# Reading an antibody interface with RlpA

The target is the bacterial endolytic peptidoglycan transglycosylase RlpA: MKNLLITLVTMTATMTTAVSAHANIASWYGGKFHGKRTASGEIFNQHGLTVASNTHKLGSKLKVTNRANGKSVIVRVTDRGGFAKYGRTLDLSKGAFQKIASLGTGAIKVDIEKLH

The starting binder is an antibody Fv: VH: QVQLVQSGAEVKKPGSSVKVSCKASGGPISKLVISWVRQAPGQGLEWMGWIFALAERTNYAQKFQGRVIITADESSNTAYMELNSLKSEDTAVYYCAKDNRDFDSGSLSDETGPFDIWGQGTMVTVSS VL: DIVLTQTPLSLPVSLGDQASISCRSSQSLVDSNGNIYLHWYLQKPGQSPKLLIYKASNRFSGVPDRFSGSGSGTDFTLKISRVEAEDLGVYFCSQDLSDSSITFGAGTKLELK

Structure prediction before any mutation:
């Protein structure tokens, strides 16, 4: 995409890297957010299989795969948050993150597949 | 605890380049957001850019765009800042610093953001 | 870029005095979620800056409770209830509302009369 698109758009060439060139980064949230109302109106359960996203539609389901170990979890988008700074893409519930990584890892590269 | 240790002082001629290193200990540098901040003698602080190697992202202050290159080497756990086309006004102490990150509160928002750990600084003198 | 204006630039004190330093931003430092992106640092002579207060009012680990921060929007204040000799140095406010433009105030030098 990058090299081909740059060739096709001879006048703006450098553009540069589009935001889609960056890795998807997932972190996790829990603790003091447990029991609080999410953007969907649902009460957050840190042990559930849910995710905060600023780009995916509330109610949609995502298959999130940890690139390092190949483990996956299916999560429902229930929340939003101010985590886009520094390139974070998703903020998984504590329970969802634990399915695919140790909590102490903190942040991981992931592949995201939108499910129907 | 994360610690950041920088390379030693450098004396450079105008038109040359400098590459300052910042070695992290206490955790993998790829999971840190490392910023570079400089301070000319007797002056305030000026942010130059950051790198987040895990996300494969960098960002540069507009003033330095085109002259600064920030990189990280995960195998040596070291970040680098290279400043090209040096001028006498680039004489400064150069600091690396890491973002303070709070998983529980920061995970829904970027409630961190300040620089909680700083390197000791590297004096770069540009003189003809 | 967001401009931070500190006043005063120099603040002479006697030990034991209360000190107050102002930081005014050219635009609001509060995001749509209510997070505040204003922080305070102290730089002692010959040292790197050290974090004192983050998100306007939260003391960083190890910072004495005589330091307090307040404010929201565009107007922020750092107070020291009883100045000690170890508090002398230059105080900077800083903002990181976005990750593409991080700026600092010019500094306030806290010094003995």
């Amino acid at each position: 995409m990058k090299n081909l698109l740059i060739t096709l758009v001879t006048m703006t060439a450098t553009m540069t890297t589009a935001v889609s060139a960056h890795a998807n980064i997932a972190s996790w949230y829990g603790g003091k957010f447990h029991g609080k109302r999410t953007a969907s109106g649902e009460i957050f359960n840190q042990h559930g299989l849910t995710v905060a996203s600023n780009t995916h539609k509330l109610g949609s389901k995502l298959k999130v795969t940890n690139r390092a170990n190949g483990k996956s979890v299916i999560v429902r988008v229930t929340d939003r948050g101010g985590f886009a700074k520094y390139g974070r893409t998703l903020d998984l519930s504590k329970g969802a993150f634990q399915k695919i990584a140790s909590l102490g890892t903190g942040a991981i590269k992931v592949d995201i597949e939108k499910l129907h | 605890q994360v610690q950041l240790v920088q390379s030693g002082a450098e004396v450079k001629k105008p038109g040359s380049s400098v590459k300052v290193s910042c070695k992290a200990s206490g955790g993998p540098i790829s999971k840190l957001v490392i910023s570079w901040v400089r301070q000319a003698p007797g002056q305030g602080l000026e942010w130059m850019g950051w790198i987040f190697a895990l996300a494969e992202r960098t960002n540069y202050a507009q003033k330095f765009q085109g002259r600064v290159i920030i990189t990280a080497d995960e195998s040596s756990n070291t970040a680098y800042m290279e400043l090209n086309s040096l001028k006498s006004e680039d004489t400064a102490v150069y600091y690396c610093a890491k973002d303070n990150r709070d998983f529980d509160s920061g995970s829904l928002s970027d409630e961190t953001g300040p620089f909680d750990i700083w390197g000791q600084g590297t004096m770069v003198t540009v003189s003809s | 870029d967001i401009v931070l204006t500190q006043t005063p630039l120099s603040l002479p004190v006697s030990l034991g005095d209360q000190a107050s330093i102002s930081c005014r931003s050219s635009q609001s430092l509060v995001d749509s979620n209510g997070n505040i992106y204003l922080h305070w640092y102290l730089q002692k002579p010959g040292q790197s800056p050290k974090l004192l207060i983050y998100k306007a009012s939260n003391r960083f680990s190890g910072v004495p409770d005589r330091f307090s921060g307040s404010g929201s929007g565009t107007d922020f204040t750092l107070k020291i209830s009883r100045v000690e000799a170890e508090d002398l140095g230059v105080y900077f406010c800083s903002q990181d509302l976005s990750d593409s433009s991080i700026t600092f105030g010019a500094g306030t030098k806290l010094e003995l009369k």

Binder residues carry HC (heavy chain) or LC (light chain), and unprefixed residues belong to the target. Numbering runs sequentially along each chain rather than by an antibody scheme.

The site combines strands bearing Ile25, Tyr29 and Lys109 with a loop containing Gly82, Lys85 and Tyr86. At the start, HC Val33, HC Trp50 and HC Phe52 surround Tyr86, CDR-H3 lies along Gly82, and CDR-L3 meets Lys85.

Each variant is built on and compared with the template, the best design so far. All structures, gains, losses and ties here are computed rather than measured.

## The heavy-chain loops

Is the HC A55P + S109R + D110P variant expected to bind less well than the template?

Prediction: Yes, less well, so the template stays. In the template, HC Ala55 rests on Ile25, HC Ser109 on Gly82, and HC Asp110 hydrogen-bonds to the Gly82 and Lys85 backbones. Prolines restrict a loop and lack a backbone NH, but the variant cannot be placed reliably, so the cause remains open.

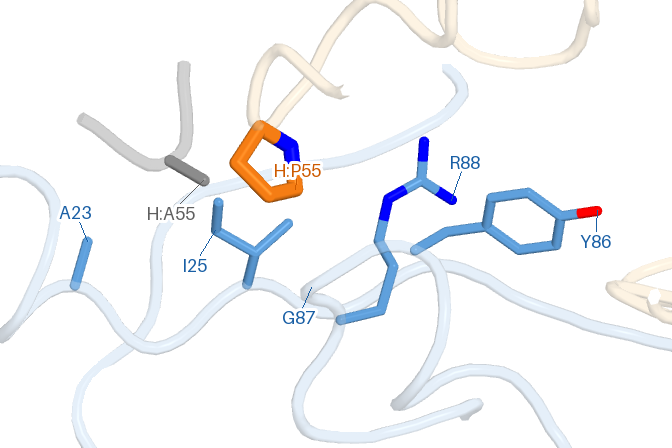
HC A55P near Ile25 and Tyr86, with the old side chain gray, the new one orange and target residues blue. Here and below, any dashes link polar atoms that lie close in one sampled model; the text goes by what most predictions agree on, which may be fewer bonds.

Does HC R101D undermine what the template already does well?

Prediction: No, it builds on it and becomes the template. HC Arg101 has no steady partner, whereas HC Asp101 forms a salt bridge with Arg88, plausibly turning repulsion into attraction. HC Glu111 also pairs with Lys32, while HC Asp110 loses its backbone bond to Gly82.

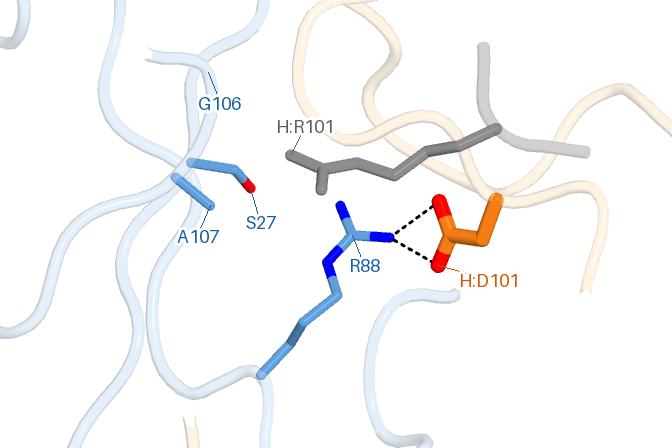
HC R101D with Ser27, Arg88 and Ala107.

Following HC L54R, how does modelled binding compare with the template's?

Prediction: It is better, and the substitution is kept. HC Leu54 lies against Ile25, Ala107 and Lys109; the arginine instead hydrogen-bonds to the Thr105 backbone, so its reach may help. HC Lys31 moves its bond from Thr105 to Gly104, and CDR-H3 gains contact with Gly104 and Gly106 but loses the Lys32 bridge.

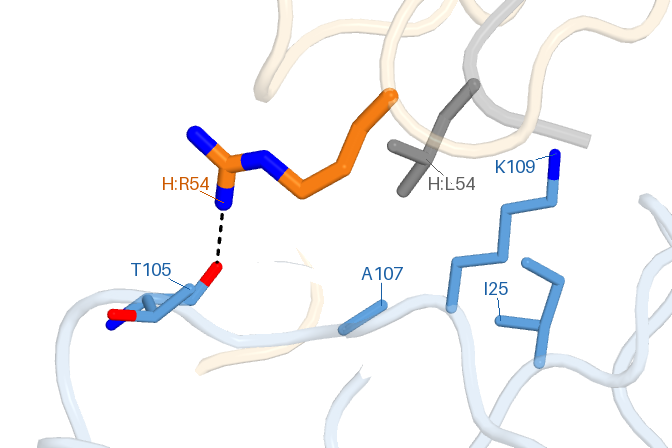
HC L54R with Ile25, Thr105, Ala107 and Lys109.

Would HC L108D make a stronger or a weaker candidate?

Prediction: Weaker, it seems, and it is dropped. HC Leu108 nestles against Tyr29, Phe33, Gly81 and Asp91, with a backbone bond to Gly82. The aspartate instead meets Trp28 and pairs with Lys94, as the binder shifts and CDR-H3 loses contacts around Gly106. An acid probably sits poorly beside aromatic rings and Asp91.

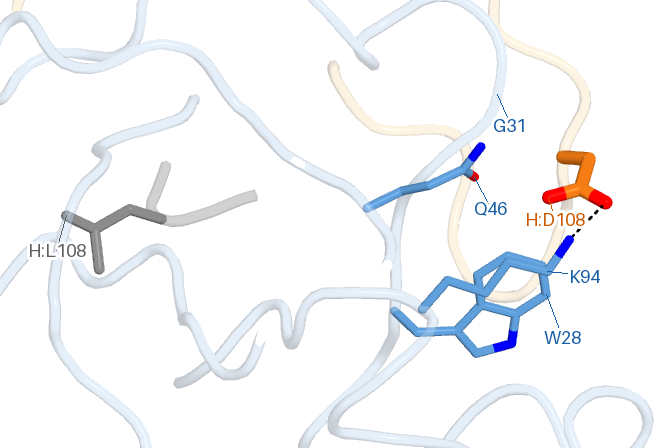
HC L108D with Trp28 and Lys94, the old binder overlaid on the new pose.

Is the interaction likely to be reinforced by HC R54W + D104S + T112S?

Prediction: Yes, likely reinforced, and all three carry forward. HC Trp54 trades the arginine's Thr105 bond for broad contact with Ile25, Ala107, Ile108 and Lys109, plus a backbone hydrogen bond to Lys109. Both serines only graze the target, giving up their predecessors' hold on Gly104, Lys85 and Tyr86. Elsewhere, the Arg88 bridge to HC Asp101 reappears and LC Tyr37 meets Lys85. A large ring should suit this mostly nonpolar patch, though its contribution is not isolated.

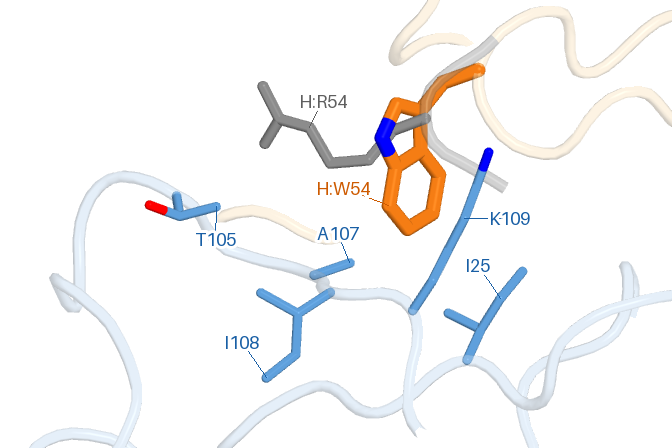
HC R54W with Ile25, Ala107, Ile108 and Lys109.

## The rim of the interface

A basic question, perhaps, but what does LC V30L do to predicted affinity?

Prediction: It leaves it about the same, and the template stands. Neither side chain makes steady contact from this CDR-L1 position, so an extra carbon presumably has little to offer.

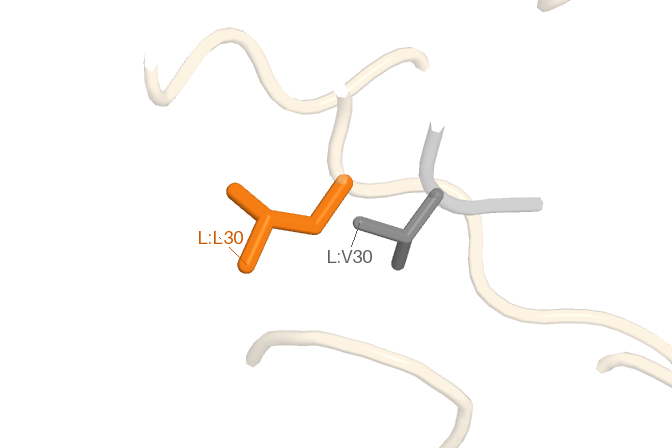
LC V30L, with no target residue close enough to draw.

Is the HC E56Q variant expected to bind less well than the template?

Prediction: No, about as well, but it is not adopted. HC Glu56 bridges to Lys109 in the starting design, yet by now only brushes it and His22. Glutamine brushes His22 alone, suggesting that the charge contributes little here.

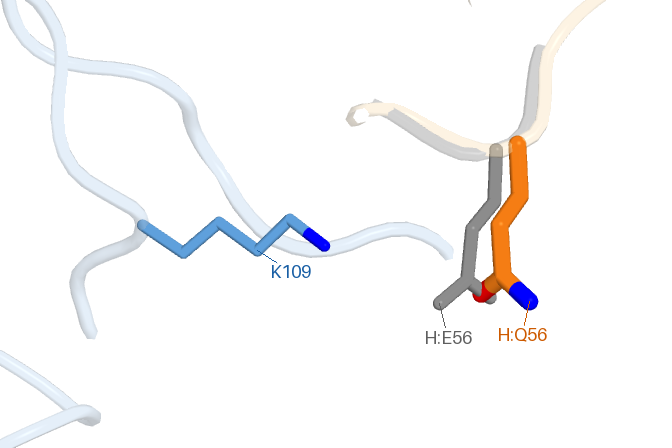
HC E56Q beside Lys109.

Does HC S105V + G106A + E111D undermine the template's strengths?

Prediction: No, it adds to them, giving a new template. HC Ala106 settles against Trp28, which the glycine only skims. HC Val105 swaps a faint Trp28 contact for one with Gly106, and neither acid at HC 111 has a steady partner. HC Phe103 gains Ile25, while HC Leu108 leaves Tyr29 and Phe33. The methyl on Trp28 may help, but credit belongs to the set.

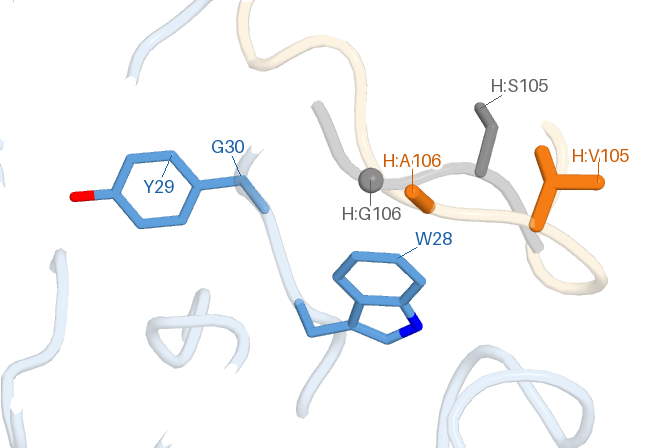
HC G106A + S105V with Trp28, Tyr29 and Gly30.

## Around target Tyr86

After HC F52A, how does modelled binding compare?

Prediction: It is far worse, and the phenylalanine stays. Its ring spans Ile25 and Tyr86, whereas alanine scarcely reaches Tyr86. The binder shifts, and HC Trp54 leaves Ile108 and Lys109 for Tyr86 and Arg88. The ring apparently both fills space and keeps its neighbor in position.

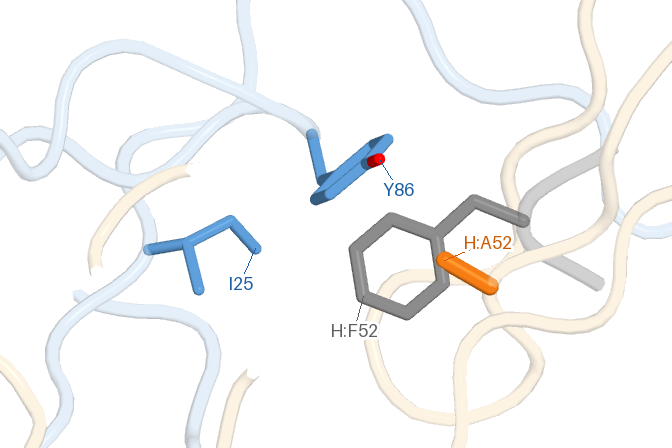
HC F52A with Ile25 and Tyr86.

Would LC D99N be a stronger or a weaker candidate?

Prediction: Weaker, it seems, so it is set aside. LC Asp99 touches Lys85 and Tyr86 and hydrogen-bonds to the Tyr86 backbone. Asparagine keeps only the packing against Tyr86. Since the shapes are similar, the lost bond and the lost charge near Lys85 are likely causes.

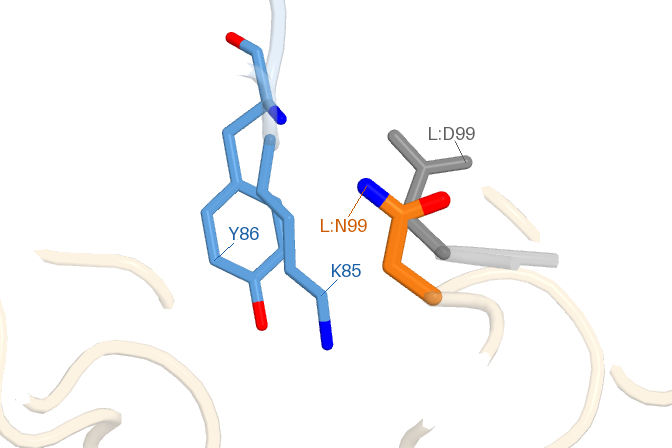
LC D99N with Lys85 and Tyr86.

Is HC V33P likely to reinforce the interaction?

Prediction: No, it likely undermines it, and valine remains. Both residues touch Tyr86, but with proline, HC Arg57 and LC Asp99 stop packing against it. Proline may subtly reshape the pocket around that ring.

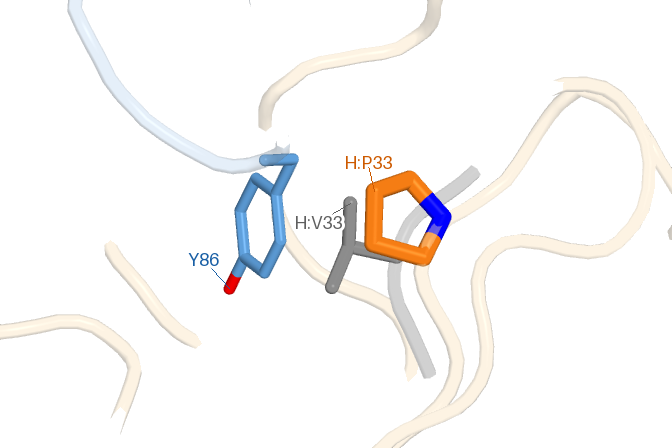
HC V33P beside Tyr86.

What, simply put, does HC R57K + HC L108F + LC Y37F do to predicted affinity?

Prediction: It reduces it, and none is kept. HC Lys57 retains Tyr86 but loses the arginine's His22 contact and Ala23 backbone bond. HC Phe108 grazes Lys32 and Phe33 where leucine has no steady contact, and either ring at LC 37 rests on Lys85. Losing arginine's branched hydrogen-bonding tip is a plausible cause, untested alone.

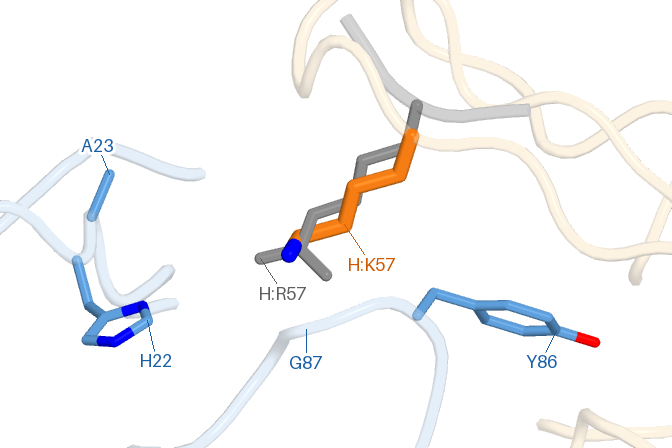
HC R57K with His22, Ala23 and Tyr86.

## The cleft at target Asp91 and the backbone around Gly106

Is the HC S109H variant expected to bind less well than the template?

Prediction: No, it binds better and takes over as template. HC Ser109 touches only Phe33. Histidine fits among Tyr29, Phe33 and Phe83 and hydrogen-bonds to Asp79, Asp91 and the Arg80 backbone. Its own backbone bonds to Gly82, as does HC Asp110. A polar ring appears well matched to a cleft that is both aromatic and acidic.

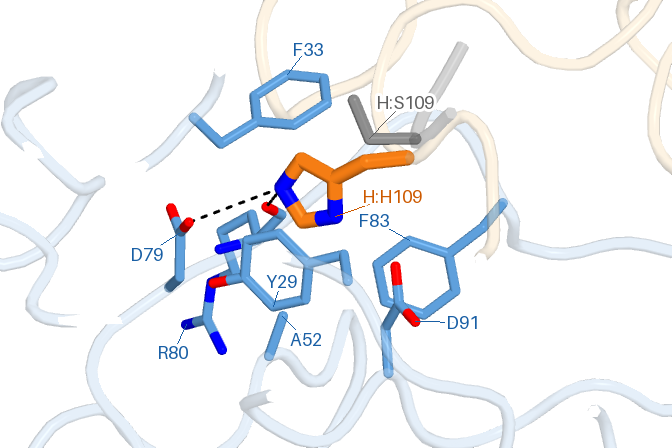
HC S109H with Tyr29, Phe33, Asp79, Arg80, Phe83 and Asp91.

Does HC F103L + S104Y + L108F undermine what the template does well?

Prediction: Yes, severely, and it is discarded. HC Phe103 lies against Arg88 and Ala107, with a backbone bond to Ala107; leucine barely reaches either. HC Tyr104 and HC Phe108, like their predecessors, make only glancing contacts. HC Ser107 loses its bonds to Trp28 and Arg88 and finds Gly30, suggesting a rearranged loop that cannot be blamed on any one substitution.

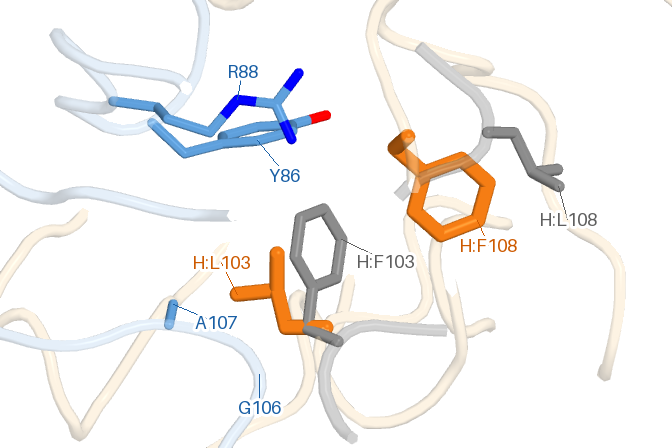
HC F103L + L108F with Arg88, Gly106 and Ala107.

Following HC K31E, how does modelled binding compare with the template's?

Prediction: It is much worse, so lysine stays. HC Lys31 hydrogen-bonds to the backbones of Thr105 and Ala107, while glutamate finds no lasting partner, probably because it cannot donate to carbonyl oxygens. HC Arg57 also loses Tyr86, and HC Asp111 its bridge to Lys32.

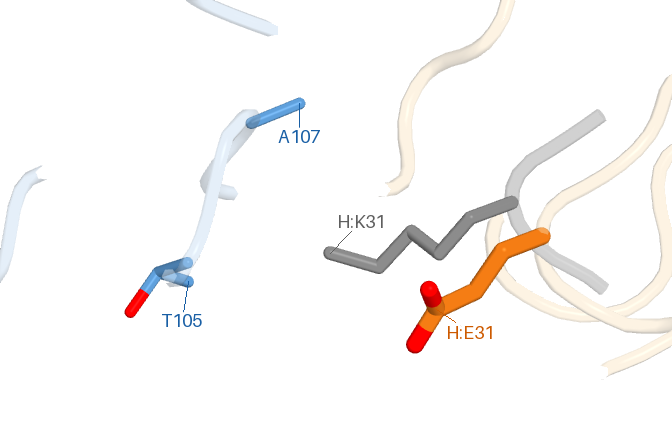
HC K31E with Thr105 and Ala107.

Would HC S104Q + LC Y37L + LC D96V be a stronger or a weaker candidate?

Prediction: Far weaker, it seems, and the template holds. HC Gln104 bonds to the Gly104 and Gly106 backbones, which serine merely skims. However, LC Leu37 loses most of tyrosine's contact with Lys85, and LC Val96 keeps its backbone bond to Lys85 but forfeits the salt bridge. CDR-H3 gains other hydrogen bonds while losing Trp28 contacts and the Arg88 bridge. The losses apparently outweigh the gains, though the substitutions cannot be separated.

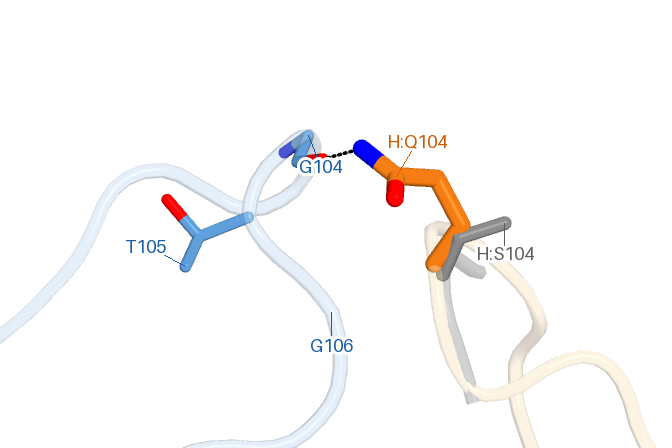
HC S104Q with Gly104, Thr105 and Gly106.

## The whole interface

The best design carries HC L54W + R101D + D104S + S105V + G106A + S109H + E111D + T112S with an unchanged light chain. Its interface is confidently modelled, and it is predicted to bind far better than the start.

Its sequence is: VH: QVQLVQSGAEVKKPGSSVKVSCKASGGPISKLVISWVRQAPGQGLEWMGWIFAWAERTNYAQKFQGRVIITADESSNTAYMELNSLKSEDTAVYYCAKDNDDFSVASLHDDSGPFDIWGQGTMVTVSS VL: DIVLTQTPLSLPVSLGDQASISCRSSQSLVDSNGNIYLHWYLQKPGQSPKLLIYKASNRFSGVPDRFSGSGSGTDFTLKISRVEAEDLGVYFCSQDLSDSSITFGAGTKLELK

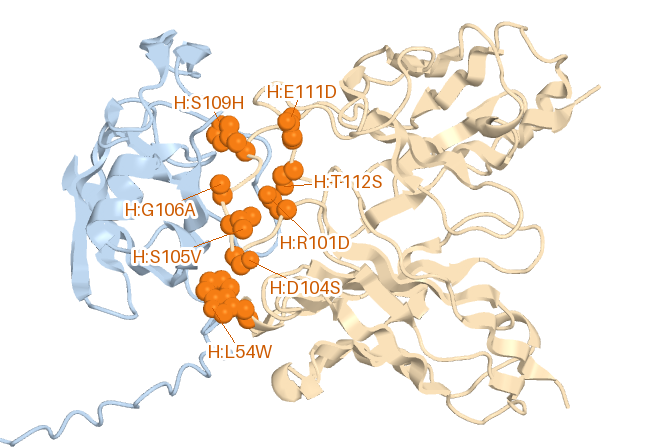
The final complex, with the target pale blue, the binder pale orange and side chains that differ from the start as orange spheres.

The predictions favor an acid at HC 101 facing Arg88, histidine at HC 109 in the aromatic, acidic cleft, and lysine at HC 31 for the target backbone. Around Tyr86, they favor an aromatic ring at HC 52, valine at HC 33 and aspartate at LC 99. Each preference rests on a single substitution.

At HC 54, arginine outperforms leucine, and tryptophan does better still as part of a set. Grouped substitutions also suggest, less firmly, alanine at HC 106 against Trp28, phenylalanine at HC 103, arginine at HC 57, and LC Tyr37 and LC Asp96 around Lys85.

Conservative changes at LC 30 and HC 56 make little predicted difference. The predictions argue against acids at HC 31 or HC 108, proline at HC 33, hollowing out the Tyr86 pocket, and removing the negative charges beside Lys85.